Engineer: The target is the (S)-ureidoglycine aminohydrolase cupin domain-containing protein from Spermatophyta.

Target sequence: MASMFMAPTFSLLSVNRSSSGCRKPDCTPRQYHAITMRIEKPLEELYNVRVERQVSPKRLEELGVSRWSIWKTGKSRLPWDWHVDQLVYIEEGEVRVVPDGSKKYMQFVAGDLVRYPKWFEADLFFNGPYQERYRFRAYGDD

Starting minibinder sequence: QEDYDNYSIDELMELIEERFSSSDAAWAQARLKEIRQYLKENGKSEDYARKTFERILDLLQNGKEEQAKGLLEKLLQVLKAQ

In silico complex, binder last:
């Protein structure tokens, strides 16, 4: 008698998922889109990096950007630790900013005004000709 | 790849002065003179200055002198702003 004890098939009732998926709440594109937006903050908000996109000439004049220092580079990588707040206005090119410990990046382009906070740490990746105006500020200095 | 762990901060700055071209030597010397003064007044800044100095040395060794000048200027402005 070759009678081997077989584990009971725990076919669940499992099979009670009969109402298979025809009602998939997460299938609606609108609801999925909204949930994703509410759960995933922009990387800038998470790291307290502030950006004003496509800043007006009036705003630049009020800040005195024409008197700020100039930084230029070609394609390159620059690790940086901000020990002082920095304001940056991008005149040419783009930068991708990868915060330490992140696999995601922020991207800023010509016309953007960025404020990097004290104690932020990141790799900066410059792709091609890049030029910025920058000013370092003591904490609390507005 | 050079290992700068055994260099003092002053030795790193002396190397930077040596690696700048003759056309930039006076400029670099003036900037490093100011940086030395700020580092004397705030020794806590030495660790992050060292990171920047090492990158400047690598840029100079690889012929990227304009980028090295830019980093030296940024470092000086950070020290002034503290």
């Amino acid at each position: 008698m070759a009678s081997m004890f077989m584990a009971p098939t725990f076919s669940l009732l499992s099979v009670n998922r009969s109402s298979s998926g025809c009602r998939k709440p997460d299938c609606t594109p609108r609801q999925y889109h909204a949930i994703t937006m509410r759960i995933e903050k922009p990387l800038e908000e998470l790291y307290n990096v502030r950006v004003e996109r496509q800043v007006s000439p009036k705003r630049l004049e009020e800040l005195g950007v024409s008197r700020w220092s100039i930084w230029k580079t070609g394609k390159s990588r620059l690790p940086w630790d901000w020990h002082v707040d920095q304001l940056v206005y991008i005149e040419e090119g783009e930068v991708r900013v990868v915060p330490d410990g992140s696999k995601k990046y922020m991207q800023f382009v010509a016309g953007d005004l960025v404020r990097y906070p004290k104690w932020f740490e990141a790799d900066l990746f410059f792709n091609g000709p890049y030029q910025e105006r920058y000013r370092f500020r003591a904490y609390g200095d507005d | 790849q050079e290992d700068y762990d055994n260099y003092s901060i002053d030795e790193l700055m002396e190397l930077i002065e040596e690696r700048f071209s003759s056309s930039d030597a006076a400029w670099a010397q003036a900037r490093l003179k100011e940086i030395r003064q700020y580092l004397k007044e705030n020794g806590k800044s030495e660790d992050y200055a060292r990171k920047t100095f090492e990158r400047i040395l690598d840029l100079l060794q690889n012929g990227k002198e304009e980028q090295a000048k830019g980093l030296l200027e940024k470092l000086l402005q950070v020290l002034k702003a503290q």

Analyst: All structures and outcomes here are computed predictions, judged at the binding interface, rather than measurements.

Engineer: Binder Lys80, in helix 4, has no lasting contact with the target. Assess whether p.Lys80Arg damages predicted binding.

Analyst: It doesn't; predicted binding improves over the starting design. Arg80 keeps the positive charge and makes no lasting contact either, so the contacts don't explain the gain. This mutant becomes the reference, the design that further substitutions are made on and compared with.

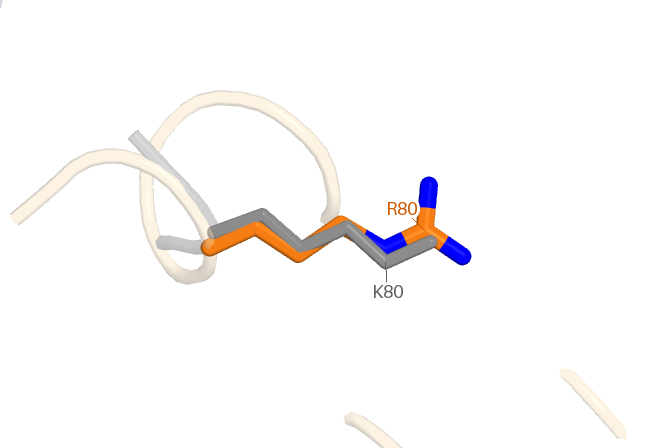
The p.Lys80Arg site, with no target residue near enough to draw; close-ups show the old side chain in gray, the new in orange and target residues in blue. Only one of the repeated predictions is pictured each time, with dashes for its possible hydrogen bonds; the text goes by what most predictions agree on, which may be fewer bonds.

Engineer: Binder Leu75, also in helix 4, doesn't consistently touch the target. Is p.Leu75Arg worth pursuing for binding?

Analyst: No, it is predicted to bind far worse, and has no reliable placement on the target. The leucine may help hold the binder's helices together, a job a charged arginine would do poorly.

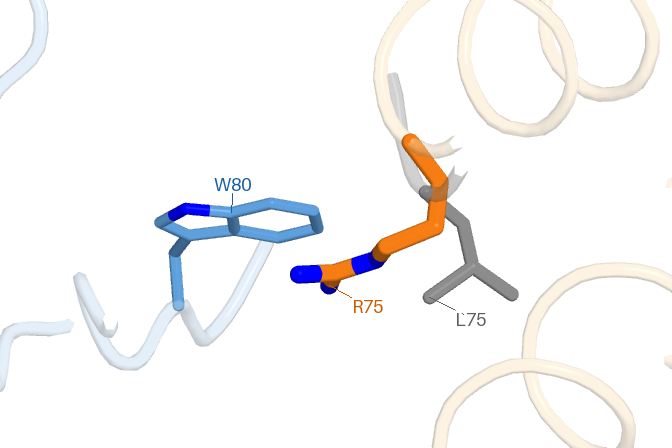
The p.Leu75Arg mutant overlaid on the reference pose, with target Trp80.

Engineer: Binder Ala49, in helix 3, lacks any regular target contact. True or false: p.Ala49Ser would boost predicted affinity.

Analyst: False; predicted affinity stays about level. Ser49 doesn't engage the target either, and its small hydroxyl seems to be tolerated. The reference keeps alanine.

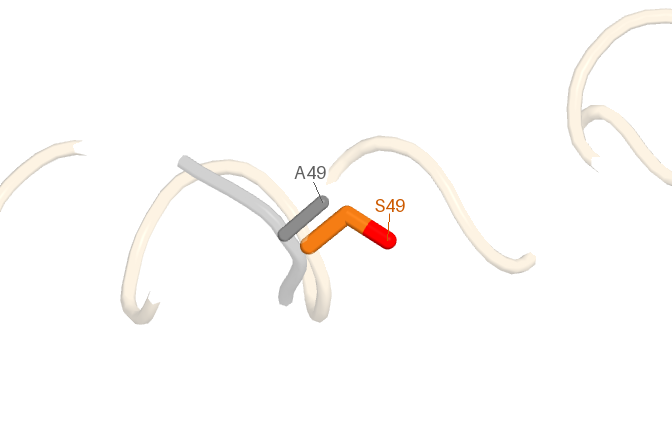
The p.Ala49Ser site, with no target residue within drawing range.

Engineer: Binder Lys51, in helix 3, forms a salt bridge with target Asp81. Suppose p.Lys51Ile were introduced. What would happen to binding?

Analyst: It would probably weaken sharply, and the modelled complex becomes uncertain. Isoleucine cannot pair with a carboxylate, which suggests that this salt bridge helps anchor helix 3.

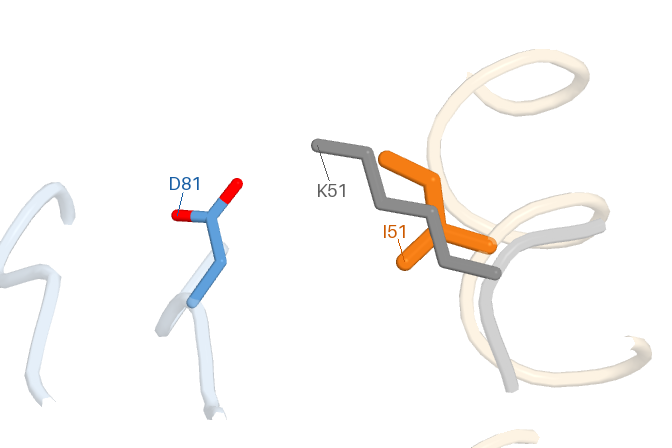
The p.Lys51Ile substitution with target Asp81.

Engineer: Take p.Lys51Glu/p.Lys64Arg/p.Leu71Ala/p.Glu73Lys. Binder Lys51 pairs with target Asp81, and Lys64, in a loop, has no steady partner. In helix 4, Leu71 rests against target Trp71 and Leu78, while Glu73 grazes target Tyr134. True or false: this set strengthens predicted binding.

Analyst: False; predicted binding gets much weaker, with no dependable pose. Glu51 would face target Asp81 with a like charge, and Ala71 would give up hydrophobic contact. Either could hurt, but the substitutions arrive together, so the cause isn't isolated.

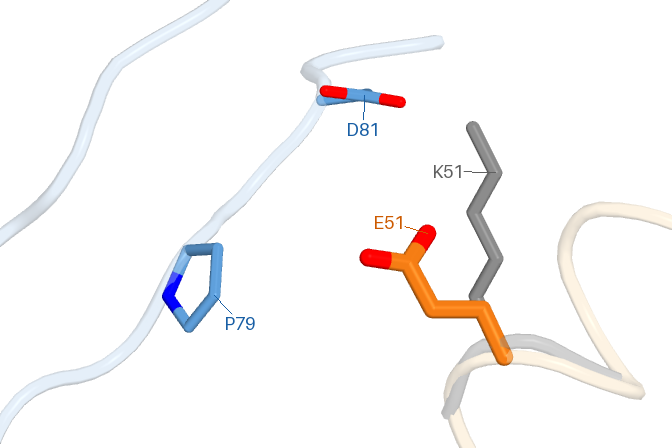
The p.Lys51Glu substitution overlaid on the reference pose, with target Pro79 and Asp81.

Engineer: Next is p.Tyr48Leu/p.Gln67His/p.Glu73His/p.Lys74Tyr. Binder Tyr48, in helix 3, lies against target Asp81 and His83 and hydrogen-bonds to the Asp81 backbone. In helix 4, Gln67 touches and hydrogen-bonds to target Thr73, and Glu73 brushes target Tyr134. Binder Lys74 lies among target Trp71, Trp80, Tyr134 and Phe136 and forms a salt bridge with Glu132. Assess whether this set damages predicted binding.

Analyst: It does; predicted binding suffers badly, and the binder's position is unresolved. Lysine suits that aromatic patch by offering a hydrocarbon stem to the rings and a charged tip to target Glu132. Tyrosine cannot do both, though the other substitutions may share the blame.

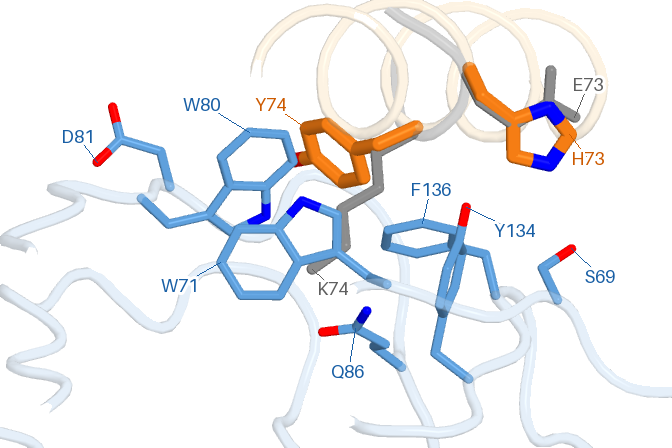
The p.Lys74Tyr/p.Glu73His substitutions overlaid on the reference pose, with target Ser69, Trp71, Trp80, Asp81, Gln86, Tyr134 and Phe136.

Engineer: Consider p.Lys74Leu/p.Gln77Phe/p.Val78Leu/p.Ala81Asp, all in helix 4. Binder Lys74 meets the aromatic patch and target Glu132. Binder Gln77 hydrogen-bonds to target Ser69 and leans on Tyr134 and Phe136, and binder Val78 also touches Phe136. Binder Ala81 sits against target Val84, its backbone hydrogen-bonding to Arg137. Is this mutant worth pursuing for binding?

Analyst: No, it is expected to bind far worse, and no trustworthy complex emerges. Leu74 and Phe77 cannot keep the salt bridge and side-chain hydrogen bond, and Asp81 would put a binder charge beside target Val84. Added hydrophobicity apparently doesn't compensate, though no single substitution can be blamed.

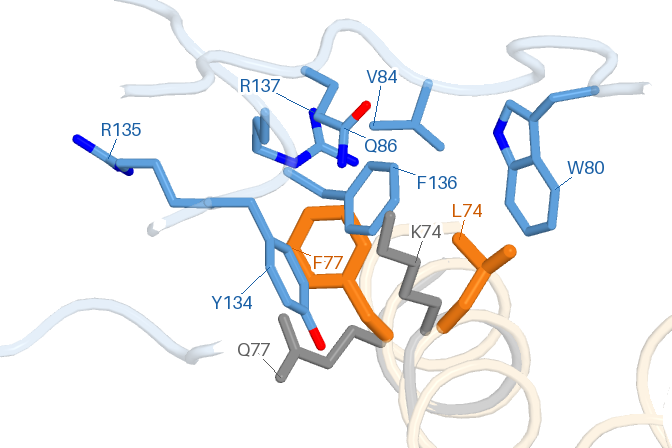
The p.Lys74Leu/p.Gln77Phe substitutions overlaid on the reference pose, with target Trp80, Val84, Tyr134, Phe136 and Arg137 among the residues drawn.

Engineer: The binder's last residue, Gln82, only skims target His83, Val84 and Arg137. True or false: p.Gln82Lys would boost predicted affinity.

Analyst: False; it stays about level. Lys82 hydrogen-bonds to target His83, and binder Arg55 gains a hydrogen bond to the backbone of target Pro79. A bond at a flexible, water-exposed chain end may be worth little. The reference is unchanged.

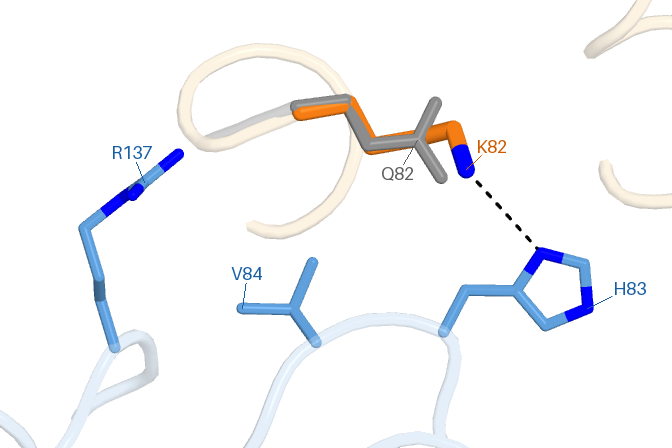
The p.Gln82Lys substitution with target His83, Val84 and Arg137.

Engineer: Binder Arg55, in helix 3, touches target Pro79 and hydrogen-bonds to the backbone of target Arg77, close to that residue's like charge. Binder Lys64 has no steady partner, Gln67 bonds to target Thr73, and Lys74 meets the aromatic patch and target Glu132. What would happen to binding with p.Arg55Leu/p.Lys64Phe/p.Gln67Arg/p.Lys74Trp?

Analyst: It would probably weaken greatly, and the binder docks differently. Leu55 now meets target Trp71 and Tyr134, Phe64 meets target Val84, and Arg67 lies against target Trp80 and Asp81, bonding to the latter's backbone. Trp74 contacts target Trp71, Thr73, Ser76 and Leu78 and bonds to the Arg77 backbone. These contacts seem a poor trade for the original arrangement, including its salt bridge to Glu132, but individual effects can't be separated.

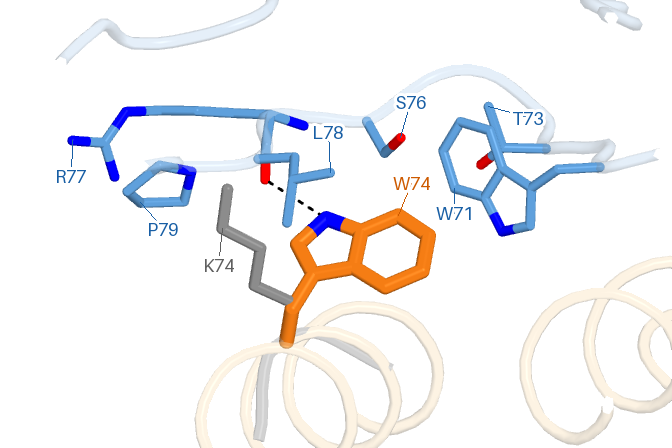
The p.Lys74Trp site, with the reference overlaid on the mutant's pose and target Trp71, Thr73, Ser76, Arg77, Leu78 and Pro79 drawn.

Engineer: Binder Gln77 hydrogen-bonds to target Ser69 and rests on Tyr134 and Phe136. True or false: p.Gln77Val strengthens predicted binding.

Analyst: False; predicted binding gets far weaker, and the docking is uncertain. Valine is short, lacks a hydrogen-bonding group and is less favorable in helices. This position probably needs both reach and a polar tip.

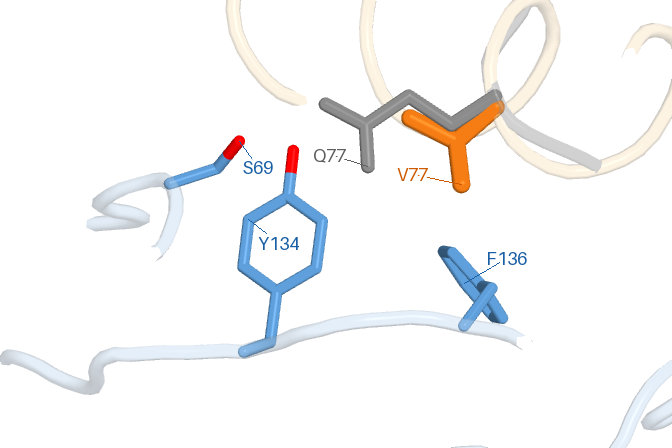
The p.Gln77Val mutant overlaid on the reference pose, with target Ser69, Tyr134 and Phe136.

Engineer: Binder Arg55 contacts target Pro79 and the backbone of target Arg77, near its positive charge. Assess whether p.Arg55Asp damages predicted binding.

Analyst: It doesn't; predicted binding is roughly stable, although Asp55 only grazes target Pro79. Relief from charge repulsion may offset the lost contacts, or they may never have contributed much. The reference keeps arginine.

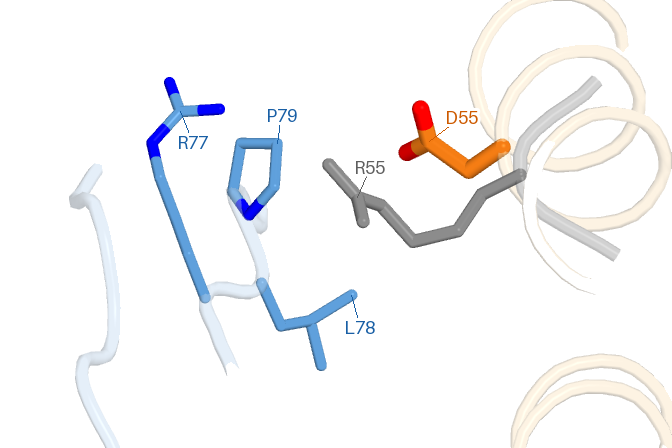
The p.Arg55Asp substitution with target Arg77, Leu78 and Pro79.

Engineer: Binder Val78, in helix 4, sits against target Phe136. Is p.Val78Gln worth pursuing for binding?

Analyst: Yes, it is predicted to bind far better, and becomes the reference. Gln78 keeps the Phe136 contact and reaches target Trp80, Trp82 and His83, hydrogen-bonding to Trp80 and to the backbones of Asp81 and His83. Binder Gln82 also settles against target His83 and Val84, while binder Tyr48 and Gln67 lose their hydrogen bonds. Glutamine's amide both donates and accepts hydrogen bonds, so it probably satisfies polar groups that valine could not.

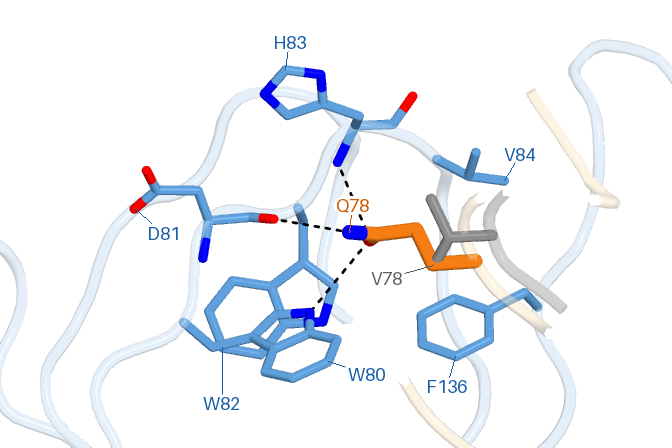
The p.Val78Gln substitution with target Trp80, Asp81, Trp82, His83, Val84 and Phe136.

Engineer: Now p.Ala49Ser/p.Thr52Val/p.Arg55Val/p.Gln77Lys. In helix 3, Ala49 has no regular contact, Thr52 brushes target Trp80, and Arg55 now only skims target Ser76, Arg77 and Leu78. Binder Gln77 still meets target Ser69, Tyr134 and Phe136. True or false: this set would boost predicted affinity.

Analyst: True, predicted affinity goes up, and this is the new reference. Val52 nestles against target Trp80, and Val55 against target Leu78 and Pro79. Lys77 keeps the hydrogen bond and aromatic contacts while fitting closer to target Ser69, and Ser49 stays uninvolved. Binder Lys51 gains contact with target Pro79 and binder Leu71 with target Trp71, though Gln78 loses some with target His83. Snugger hydrophobic contact is a plausible reason, but the credit belongs to the set.

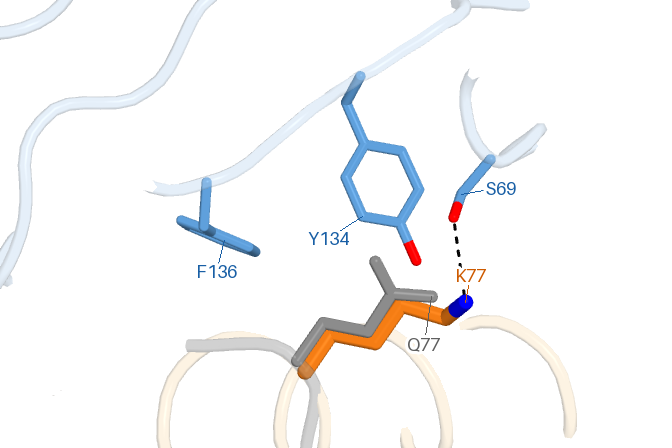
The p.Gln77Lys substitution with target Ser69, Tyr134 and Phe136.

Engineer: Binder Lys51 touches target Pro79 and pairs with Asp81. Binder Gln67, Leu71 and Gln82 lie against target Thr73, Trp71 with Leu78, and His83, respectively. Suppose p.Lys51His/p.Gln67His/p.Leu71Trp/p.Gln82Tyr were introduced. What would happen to binding?

Analyst: It would probably weaken a lot. His51 keeps Pro79 but loses the salt bridge, although binder Lys44 forms one with target Asp81. His67 adds target Lys72, binder Trp71 and Leu75 reach target Trp80, and Tyr82 adds target Val84, Trp119 and a backbone hydrogen bond to Arg137. Meanwhile, binder Tyr48 leaves target His83 and Val52 leaves target Trp80. Together, the substitutions may unseat helix 3.

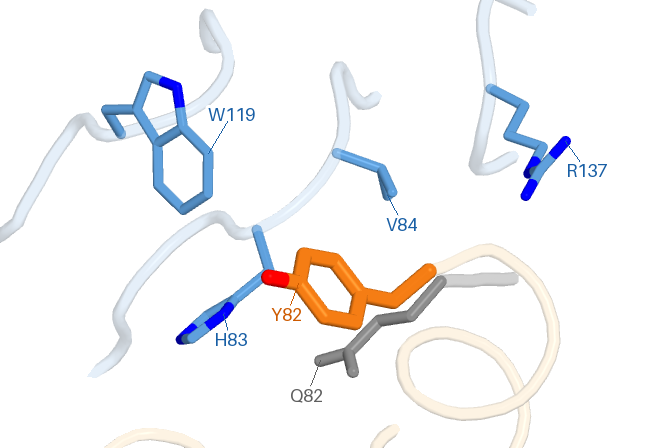
The p.Gln82Tyr substitution with target His83, Val84, Trp119 and Arg137.

Engineer: Binder Val55 rests on target Leu78 and Pro79. True or false: p.Val55Phe strengthens predicted binding.

Analyst: False; predicted binding gets much weaker. Phe55 touches target Ser76 and Leu78 but loses Pro79. Binder Gln82 gains a hydrogen bond to target His83, while binder Ala81 loses its backbone bond to target Arg137. Since flexible arginine and small aspartate were tolerated earlier, the rigid, bulky ring is the likely problem.

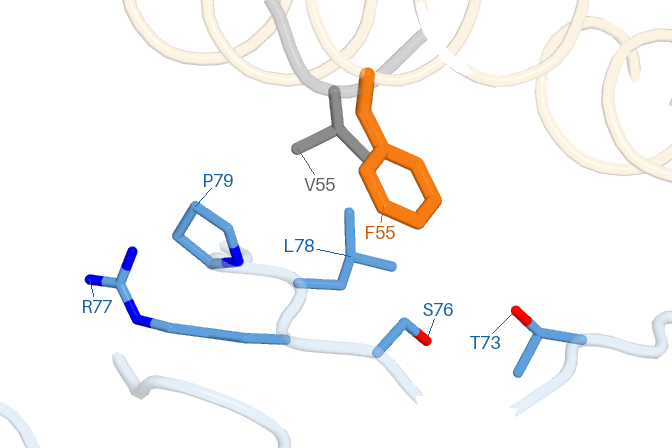
The p.Val55Phe substitution with target Thr73, Ser76, Arg77, Leu78 and Pro79.

Engineer: Binder Gln78 touches target Trp80 and Phe136, hydrogen-bonding to Trp80 and the backbones of Asp81 and His83. Assess whether p.Gln78Phe damages predicted binding.

Analyst: It does, severely. The binder is modelled in another pose, with Phe78 against target Pro79. The ring cannot replace the amide's hydrogen bonds and is probably too large for a site that accepted valine.

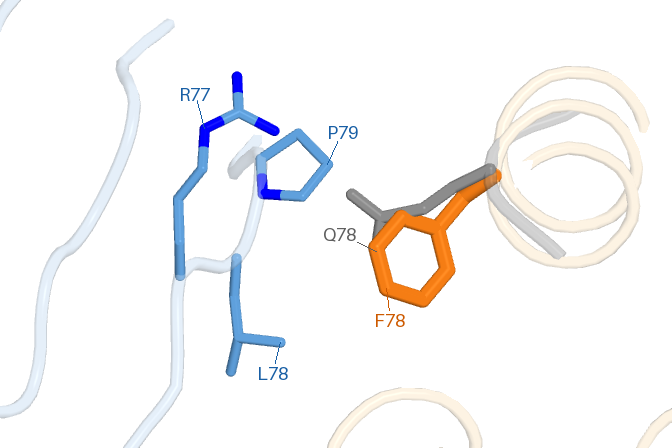
The p.Gln78Phe site, with the reference overlaid on the mutant's pose and target Arg77, Leu78 and Pro79 drawn.

Engineer: Binder Leu71 lies against target Trp71 and Leu78. Is p.Leu71Arg worth pursuing for binding?

Analyst: No, it is predicted to bind far worse. Arg71 keeps target Leu78 and hydrogen-bonds to Ser76 and the Arg77 backbone, but loses target Trp71. Binder Leu75 gains target Trp80, and Gln78 gains target Trp82 and His83. However, the Lys51 salt bridge disappears, as do binder Tyr48's contact with His83 and Val52's with Trp80. A long, charged side chain on this hydrophobic spot seems to disturb helix 3's seating.

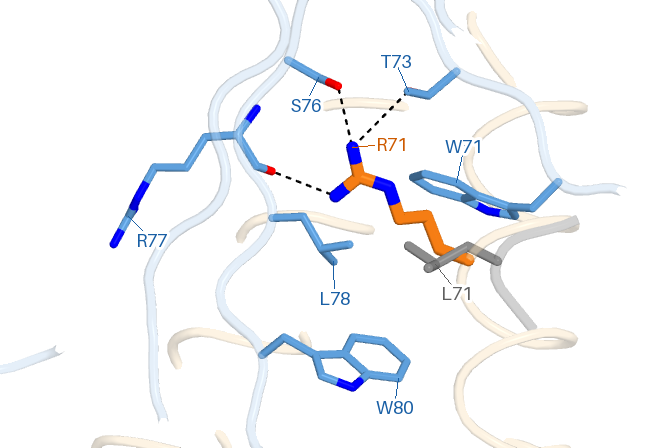
The p.Leu71Arg substitution with target Trp71, Thr73, Ser76, Arg77, Leu78 and Trp80.

Engineer: Which design is best overall?

Analyst: The one carrying p.Ala49Ser/p.Thr52Val/p.Arg55Val/p.Gln77Lys/p.Val78Gln/p.Lys80Arg. It is predicted to bind far better than the start, with a confidently modelled interface.

Final sequence: QEDYDNYSIDELMELIEERFSSSDAAWAQARLKEIRQYLKENGKSEDYSRKVFEVILDLLQNGKEEQAKGLLEKLLKQLRAQ

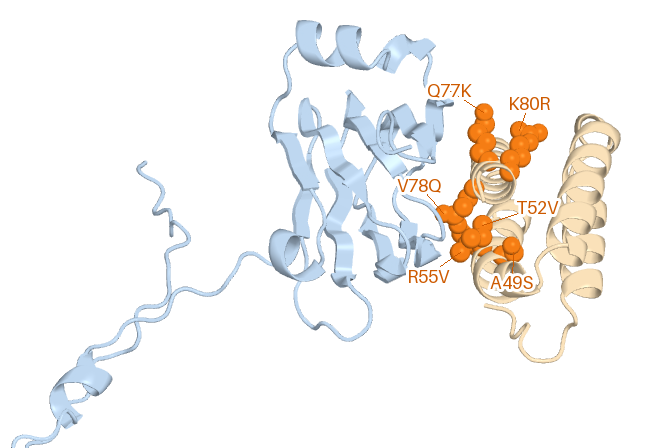
The whole final complex, with the target pale blue, the binder pale orange and side chains that differ from the start as orange spheres.

Engineer: What does this target want from a binder?

Analyst: The predictions favor long, polar-tipped side chains along binder helix 4, where it crosses the target's aromatic strands. Gln78 is the clearest case, bonding to target Trp80 and the nearby backbone. Lysine or glutamine at 77 reaches target Ser69. Lys74 lies among the rings and pairs with target Glu132, though it was only replaced alongside other residues.

They also favor binder Lys51 opposite target Asp81, and modest hydrophobic side chains: Leu71 against target Trp71 and Leu78 and, less certainly, Val52 and Val55 against target Trp80, Leu78 and Pro79. Binder Tyr48 and Ala81 flank the interface at target His83 and Val84, and Arg80 is favored for reasons the contacts don't show.

They disfavor phenylalanine at binder positions 55 and 78, arginine at 71 and 75, valine at 77 and loss of the positive charge at 51. New contacts tend not to pay when they displace the salt bridges and close fit already in place.